# Binding an exposed strand on a FYR N-terminal domain

How does a small protein grip a surface where greasy side chains sit among charged ones? Our target, a FYR N-terminal domain-containing protein from Spirurina, offers a strand with backbone groups available for hydrogen bonding, nearby leucines and isoleucines, and a largely acidic rim. A minibinder must cover the hydrocarbon while leaving the charges either water or a partner.

All structures and outcomes here are a model's predictions, plausible but untested by experiment.

Target: MAHAEFREIETNRKRKKADSSLDDFDELDASSSKRYREELLKQTTDLQYQLHKLEKEKERAVKIQSDLIKKYRAIVTALSGLQIKMKGEDLVQVESIFEPGQFFVFKVENWGKSISLLETDYAAKWSSQIEEYLGGRNSTPAFLAAVTLALDEKSQSASSVHSFNFSD

Starting binder: SPEEERIAERLLALLKRALAERDGALAAKFANAKARVGRDFRPGGPPLPSLKVEVDGLSNAEVRQAKRIWRESVDTPNELVIIQ

This is the structural model for those sequences.
């Protein structure tokens, strides 16, 4: 008897609550779902706008950095006659503008505090300068300067031989 | 020289073995590597011996890992230099 009355009351409350909850739930659920979708759309739109702004800021920063690096490299080449290219974390190729296509390979560690010249076929051509300036003077800059002077002298001598303005 | 070529081949074989034992994926990238022995000239000190290994397609992290495995696994005064 208590079960039947409980079931009947429960069924009536479930049906009445279901009818009221279904009506209120439909309005509240539809209204809440619409508000969630609108809030998500607004949040998505705001995030997309922020992403677009950040992308434009990043593009501008990257271009500024790229332009500065290009300028720096051009100035270093003009002042030293050397084109310097990074190859990985610790290898550096150094090419003289006076002898294109040939390059030294240096291993540079600790931000330049540890420098060594790799023995390549090109480096082997410079054994006297290696002995005198790396070995004797303990100076990578003096070595590169001696190479630059030797190559510049060779270039000017070759140019002087061809200075007569004859067609070859 | 022929002697340097033999030393380079032996050292490269030791590198490949050490890599295969400790990092097989990295070892695969060295399958067609070429190697030379030589010296690294430094200001104010004697030249240092090195094994120069030509290999492509390594990240900086993979280069560091190969050097670590070399240092830990191969008993040689030659330093490993990876050229890409």

Each trial makes swaps in the current lead, the best binder so far. The binder ends at residue 84, so every higher number below belongs to the target.

## Trial 1: F41->Y

F41, on the binder's first strand, pairs its backbone with target L117 and rests against E119 and I130. What is your call: keep, cut, or indifferent?

Result: Indifferent; predicted binding is about flat, and F41 stays. Tyrosine adds packing against L117 and a hydrogen bond to E119. Binder D40 gains a bond to the E119 backbone while R39 loses its pairing there, so the changes may cancel.

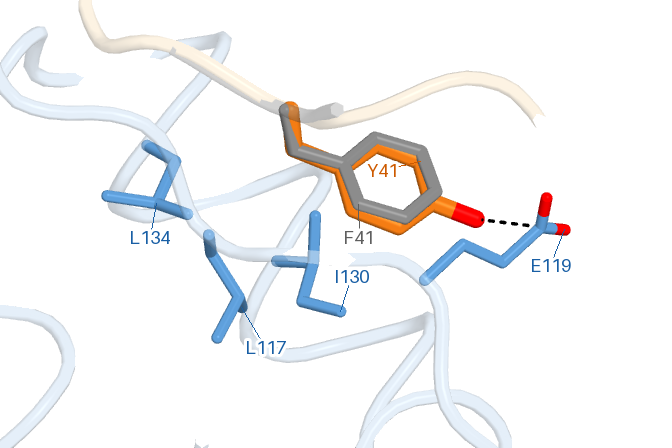
F41->Y, with the old side chain gray, the new one orange, and target L117, E119, I130 and L134 blue. Only one of the repeated predictions is pictured each time, with dashes for its possible hydrogen bonds; the text follows the consensus of the predictions, so the two can differ.

## Trial 2: K16->R, K52->R, N60->D, N78->Y

K52, on the second strand, touches target L118, and N60, on the third helix, touches E89. K16 in the first helix and N78 in a loop have no lasting contact. Would you anticipate weaker binding than the current lead's?

Result: No; better binding is predicted, and all four swaps carry forward. R52 adds a hydrogen bond to the E119 backbone, while D60 stays against E89 despite their like charges. Elsewhere, binder K67 gains a salt bridge to E109 and R36 loses one to D121. The reach of R52 may help, but no swap is isolated.

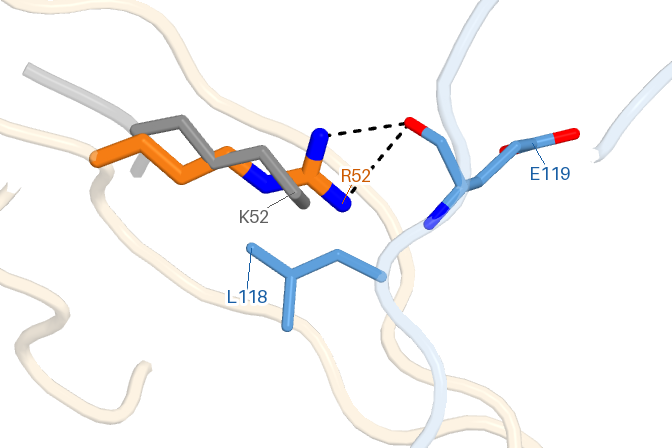
K52->R beside target L118 and E119.

## Trial 3: D40->N

D40, on the first strand, lies against target L118. Rank the variant against the current lead: which binds more strongly?

Result: The variant is predicted to be stronger and takes the lead. N40 touches the same leucine, so contacts do not explain the gain. Shedding a negative charge near an acidic surface may help.

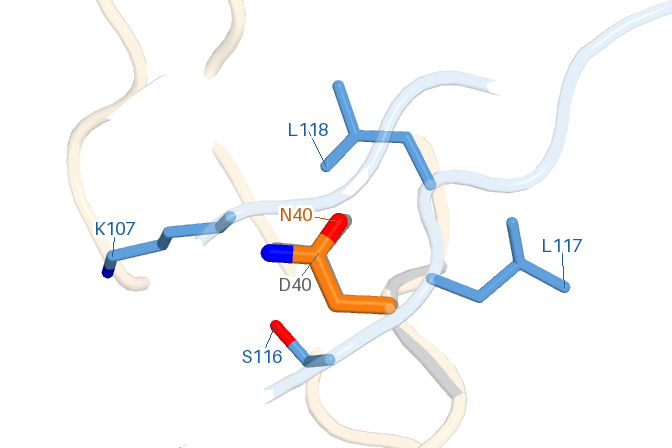
D40->N beside target K107, S116, L117 and L118.

## Trial 4: V55->A

V55, on the second strand, makes no sustained target contact. Is binding increased, decreased, or unchanged?

Result: Essentially unchanged in the model, so V55 stays. Alanine does not engage the target either, which probably explains the tie.

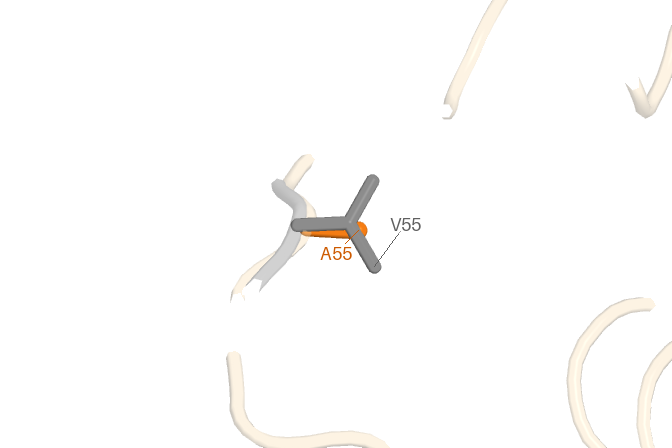
V55->A, with no target residue near enough to draw.

## Trial 5: F41->W, R42->D

F41 contacts target L117, E119 and I130, while R42, in the following loop, only grazes I115, S116 and L134. Keep, cut, or indifferent?

Result: Cut; predicted binding worsens sharply. W41 adds contact with L118 and D42 hydrogen-bonds to S116, but binder P43 loses L134. The larger ring may displace the loop, or the added acid may be unwelcome. New contacts alone guarantee nothing.

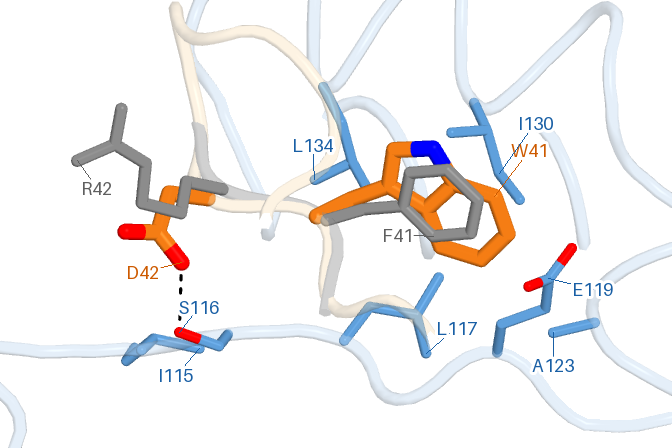
F41->W and R42->D among target I115, S116, L117, E119, I130 and L134.

## Trial 6: N40->M, G44->Y, K67->N

N40 touches target L118, and the loop backbone at G44 bonds to L134 and N138. K67, on the third helix, forms salt bridges with D90 and E109 but sits near positive K107. Should we expect weaker binding?

Result: No; the model favors this variant, which becomes the current lead. M40 also reaches S116, and Y44 leans on N138, giving up the L134 bond. N67 loses the salt bridges, while the backbone of binder L80 gains a bond to K107. New packing or relief of lysine repulsion could be responsible.

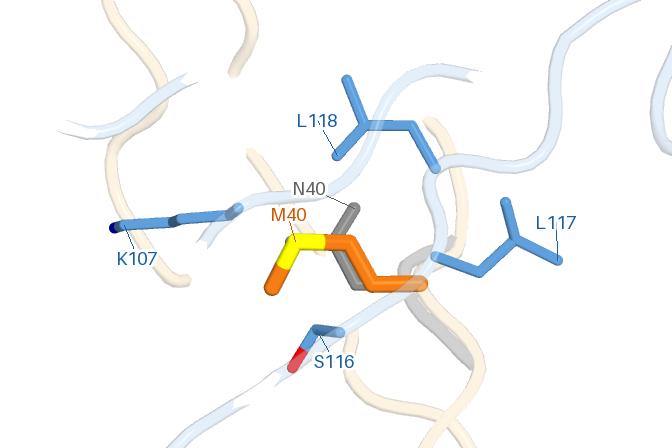
N40->M beside target K107, S116, L117 and L118.

## Trial 7: R39->K, R52->S, D60->T, I82->K

First-strand R39 holds target E119 by backbone pairing and a salt bridge. R52 contacts L118 and E119, D60 bonds to the E89 backbone, and third-strand I82 brushes L91. Which binds more strongly, variant or current lead?

Result: The current lead, by a wide predicted margin. K39 keeps the pairing but loses the salt bridge, and S52 and T60 hardly reach their partners. Shortening several anchors together probably causes the drop.

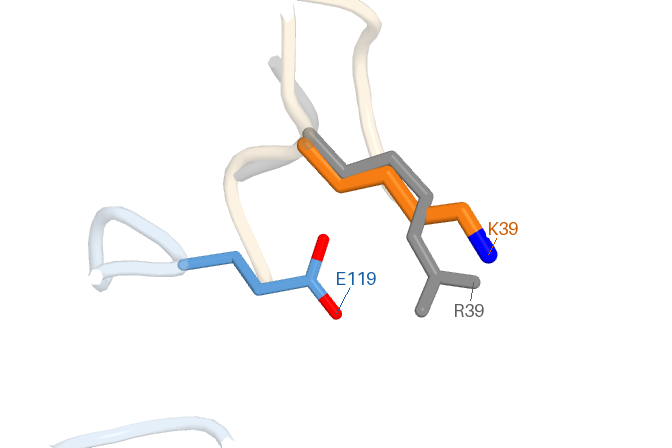
R39->K beside target E119.

## Trial 8: M40->N, F41->Y, R52->Q

M40 lies against target S116 and L118, F41 against E119 and I130, and R52 spans L118 and the E119 backbone. How would you classify binding: increased, decreased, or unchanged?

Result: Greatly decreased, the model predicts. Y41 hydrogen-bonds to E119, but N40 and Q52 make only glancing contact, and binder D60 and V63 lose E89. Losing R52 is a plausible cause, as in the previous trial, though neither isolates it.

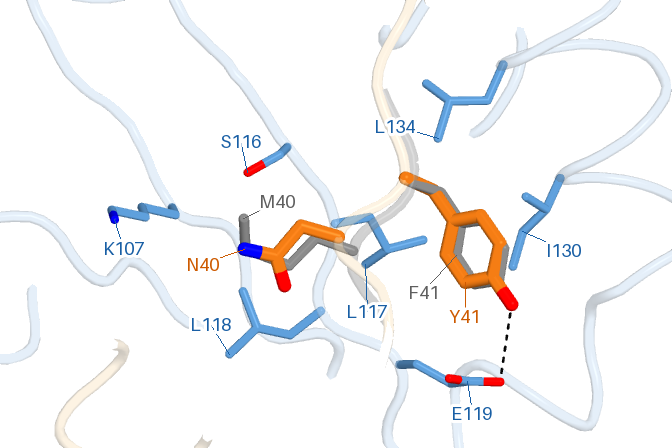
F41->Y and M40->N among target K107, S116, L117, L118, E119, I130 and L134.

## Trial 9: R39->F

R39 meets target E119 through backbone, packing and charge. What is your call on an aromatic ring here: keep, cut, or indifferent?

Result: Cut; predicted binding worsens. F39 retains only the backbone pairing, and binder D60 loses its bond to E89. The arginine side chain seems to supply something that strand pairing cannot replace.

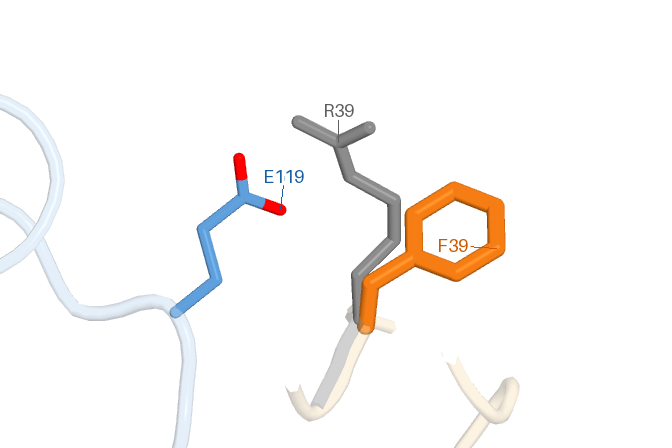
R39->F beside target E119.

## Trial 10: D56->E

D56 sits in a binder loop without a regular target partner. Would you anticipate weaker binding from a longer acid?

Result: No; comparable binding is predicted, and the current lead stands. E56 keeps the charge and finds no partner either, so the interface probably notices little.

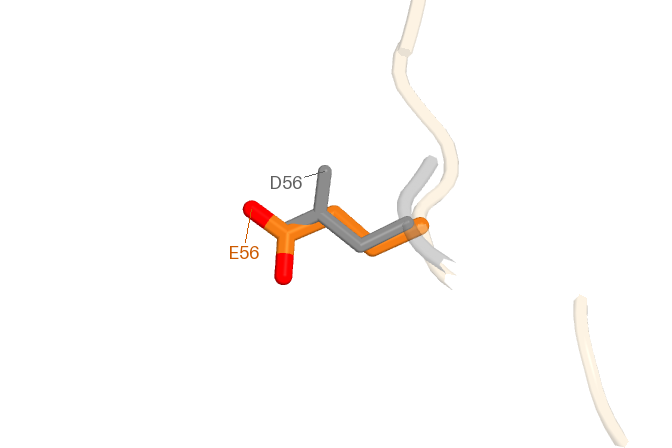
D56->E, with no target residue within drawing range.

## Trial 11: D56->E, E62->D

The same loop swap now comes with one at E62, on the third helix. Neither old residue holds the target. How does the variant rank against the current lead?

Result: They look equivalent in the model, and neither swap is adopted. Both new acids remain uninvolved, which likely makes their length unimportant.

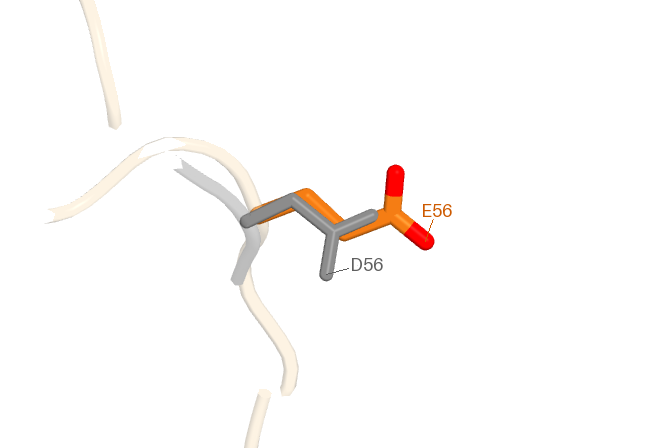
D56->E, with no target residue close enough to show.

## Trial 12: F41->V, R42->N, V81->T

F41 rests against target E119 and I130, R42 skims I115, S116 and L134, and third-strand V81 touches L91. Is binding increased, decreased, or unchanged?

Result: Decreased, by a large computed margin. V41 still pairs with L117 but loses E119 and I130, and the binder loop loosens at N138. T81 still touches L91. The missing ring is a likely contributor, though the swaps cannot be separated.

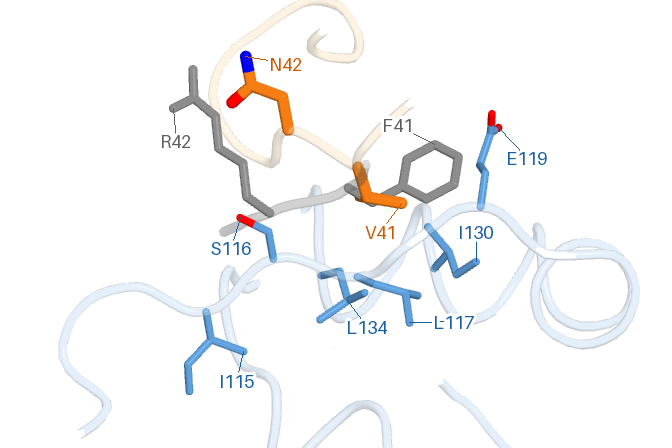
F41->V and R42->N among target I115, S116, L117, E119, I130 and L134.

## Trial 13: R42->I, E79->G

R42 makes only light contact around target S116, while E79, on the third strand, forms a salt bridge with K107. Keep, cut, or indifferent?

Result: Cut; predicted binding is far worse. I42 settles against S116, but G79 loses the bridge and binder P43 loses L134. Glycine may also weaken the strand, and new contacts from binder Q84 to G88 and E89 apparently cannot compensate.

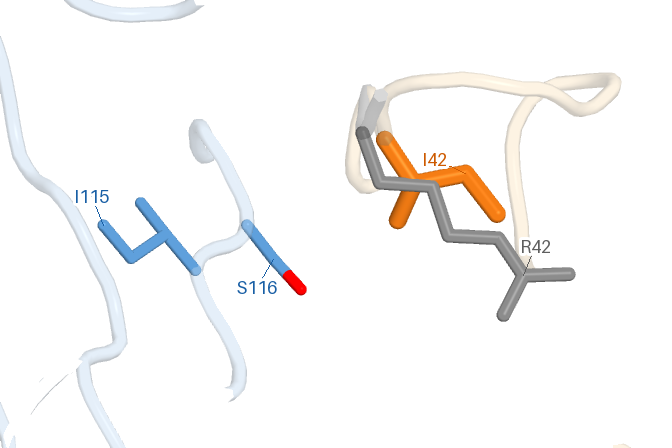
R42->I beside target I115 and S116.

## Trial 14: F41->E, R42->Y, R52->K, V81->G

F41 covers target E119 and I130, R42 brushes S116 and its neighbors, R52 holds L118 and E119, and V81 meets L91. Would you expect weaker binding?

Result: Yes, much weaker binding is predicted. The model cannot place this variant reliably, so there are no new contacts to read. An acid beside E119 and the loss of hydrophobic side chains are plausible causes.

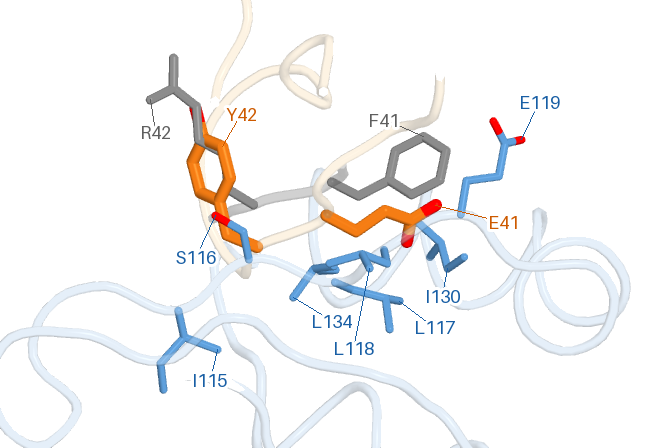
F41->E and R42->Y, laid onto the earlier design's pose, near target S116, L117, E119, I130 and L134.

## Trial 15: M40->W, P43->R

M40 touches target S116 and L118, and loop residue P43 nestles against L134 and N138. Which ranks higher for binding, variant or current lead?

Result: The current lead is predicted to bind far more strongly. The variant has no dependable placement. Tryptophan may crowd the strand, or replacing rigid proline may cost the loop its shape.

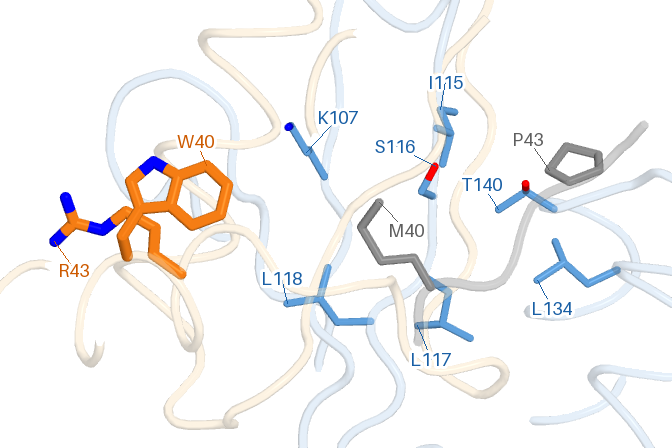
M40->W and P43->R, laid onto the earlier design's pose, near target K107, S116, L118, L134 and T140.

## Trial 16: F41->Y, Y44->M

F41 lies against target E119 and I130, while Y44 meets N138 through packing and a backbone hydrogen bond. Is binding increased, decreased, or unchanged?

Result: Sharply decreased in the prediction. Y41 adds its bond to E119, while M44 touches N138 without the hydrogen bond. Since F41->Y alone is neutral in the starting design, suspicion falls on Y44->M, although the background now differs.

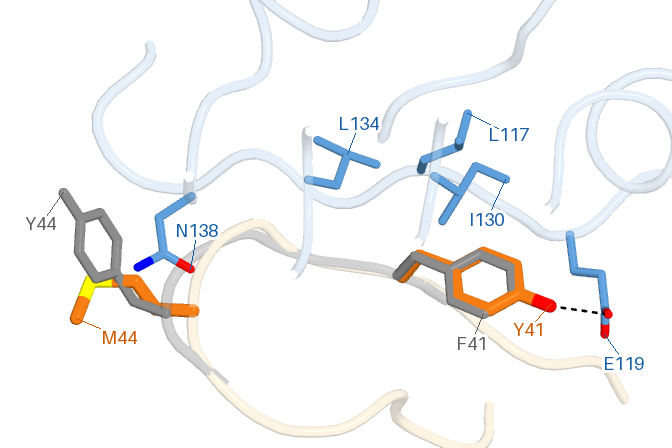
F41->Y and Y44->M among target L117, E119, I130, L134 and N138.

## Trial 17: F41->T, D60->E, R64->M, L80->Y

F41 covers target E119 and I130. On the third helix, D60 hydrogen-bonds to E89 and R64 forms a salt bridge with it, while the third-strand backbone at L80 bonds to K107. Your call: keep, cut, or indifferent?

Result: Cut; modelled binding falls steeply. No trustworthy bound arrangement emerges, so we can only suspect the combined loss of the ring and of the charge facing E89.

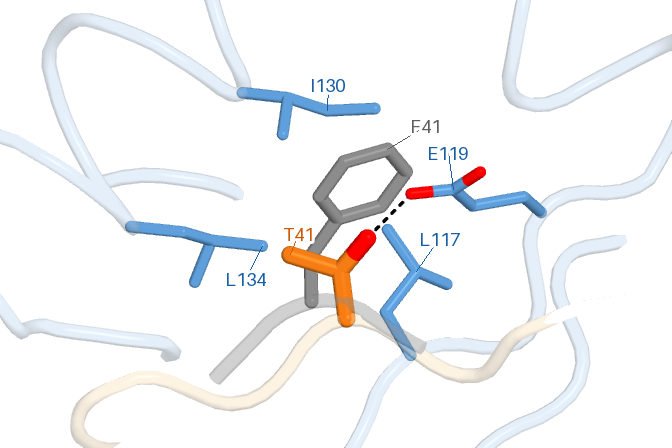
F41->T beside target L117, E119, I130 and L134.

## Trial 18: M40->N, D56->E

M40 rests against target S116 and L118, and loop residue D56 has no stable contact. Would you anticipate weaker binding than the current lead's?

Result: No; better binding is predicted, and both swaps are kept. N40 touches only L118, while binder R42 takes up S116. N67 gains a hydrogen bond to K107, and E79 trades its salt bridge there for packing. Because D56->E alone is neutral in this background, M40->N probably earns the credit, perhaps by giving its neighbors room. That suggests the gain in trial 6 comes from G44->Y, K67->N or both.

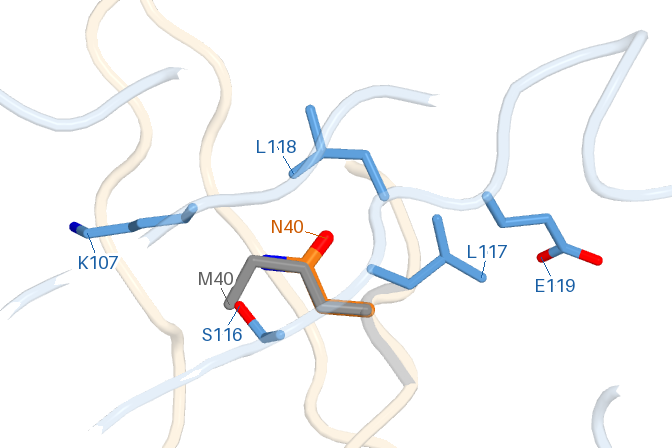
M40->N beside target K107, S116, L117, L118 and E119.

## What does this target want from a binder?

This last variant is the overall best, with a confidently modelled interface and far better predicted binding than the start. It carries K16->R, D40->N, G44->Y, K52->R, D56->E, N60->D, K67->N and N78->Y.

Final binder: SPEEERIAERLLALLRRALAERDGALAAKFANAKARVGRNFRPYGPPLPSLRVEVEGLSDAEVRQANRIWRESVDTPYELVIIQ

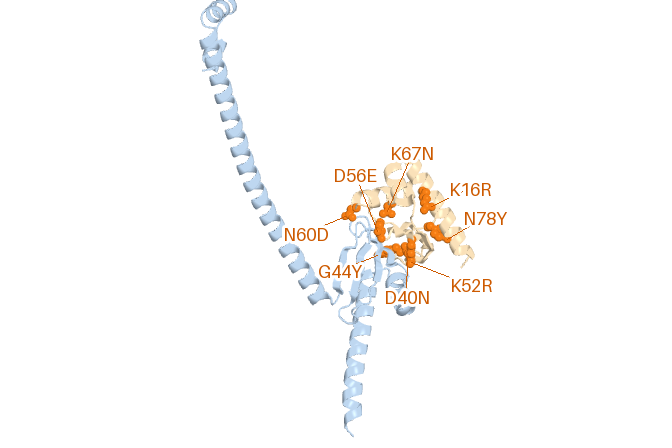
The final complex, with the target pale blue, the binder pale orange, and side chains that differ from the start as orange spheres.

The predictions favor a binder strand paired with target L117 and E119. It carries arginine at 39 for the salt bridge, neutral asparagine at 40 in preference to aspartate or methionine, and phenylalanine at 41 against I130. Tyrosine at 41 is tolerated in the starting design but offers no gain.

Around that strand, the evidence comes from grouped swaps and is less certain. The favored design places R42 against target S116, P43 against L134, Y44 against N138, and the long R52 across L118 to the E119 backbone. Binder D60, V63 and R64 surround E89, polar N67 bonds to D90 and K107, and R71 pairs with E109. On the third strand, E79 and the L80 backbone meet K107, while hydrophobic V81 covers L91 and L118.

The predictions disfavor phenylalanine at 39, along with combinations that shrink, enlarge or charge the ring position 41, shorten R52, replace R42, P43 or Y44, or put glycine in the third strand. Conservative swaps at 55, 56 and 62, which do not engage the target, are expected to change little.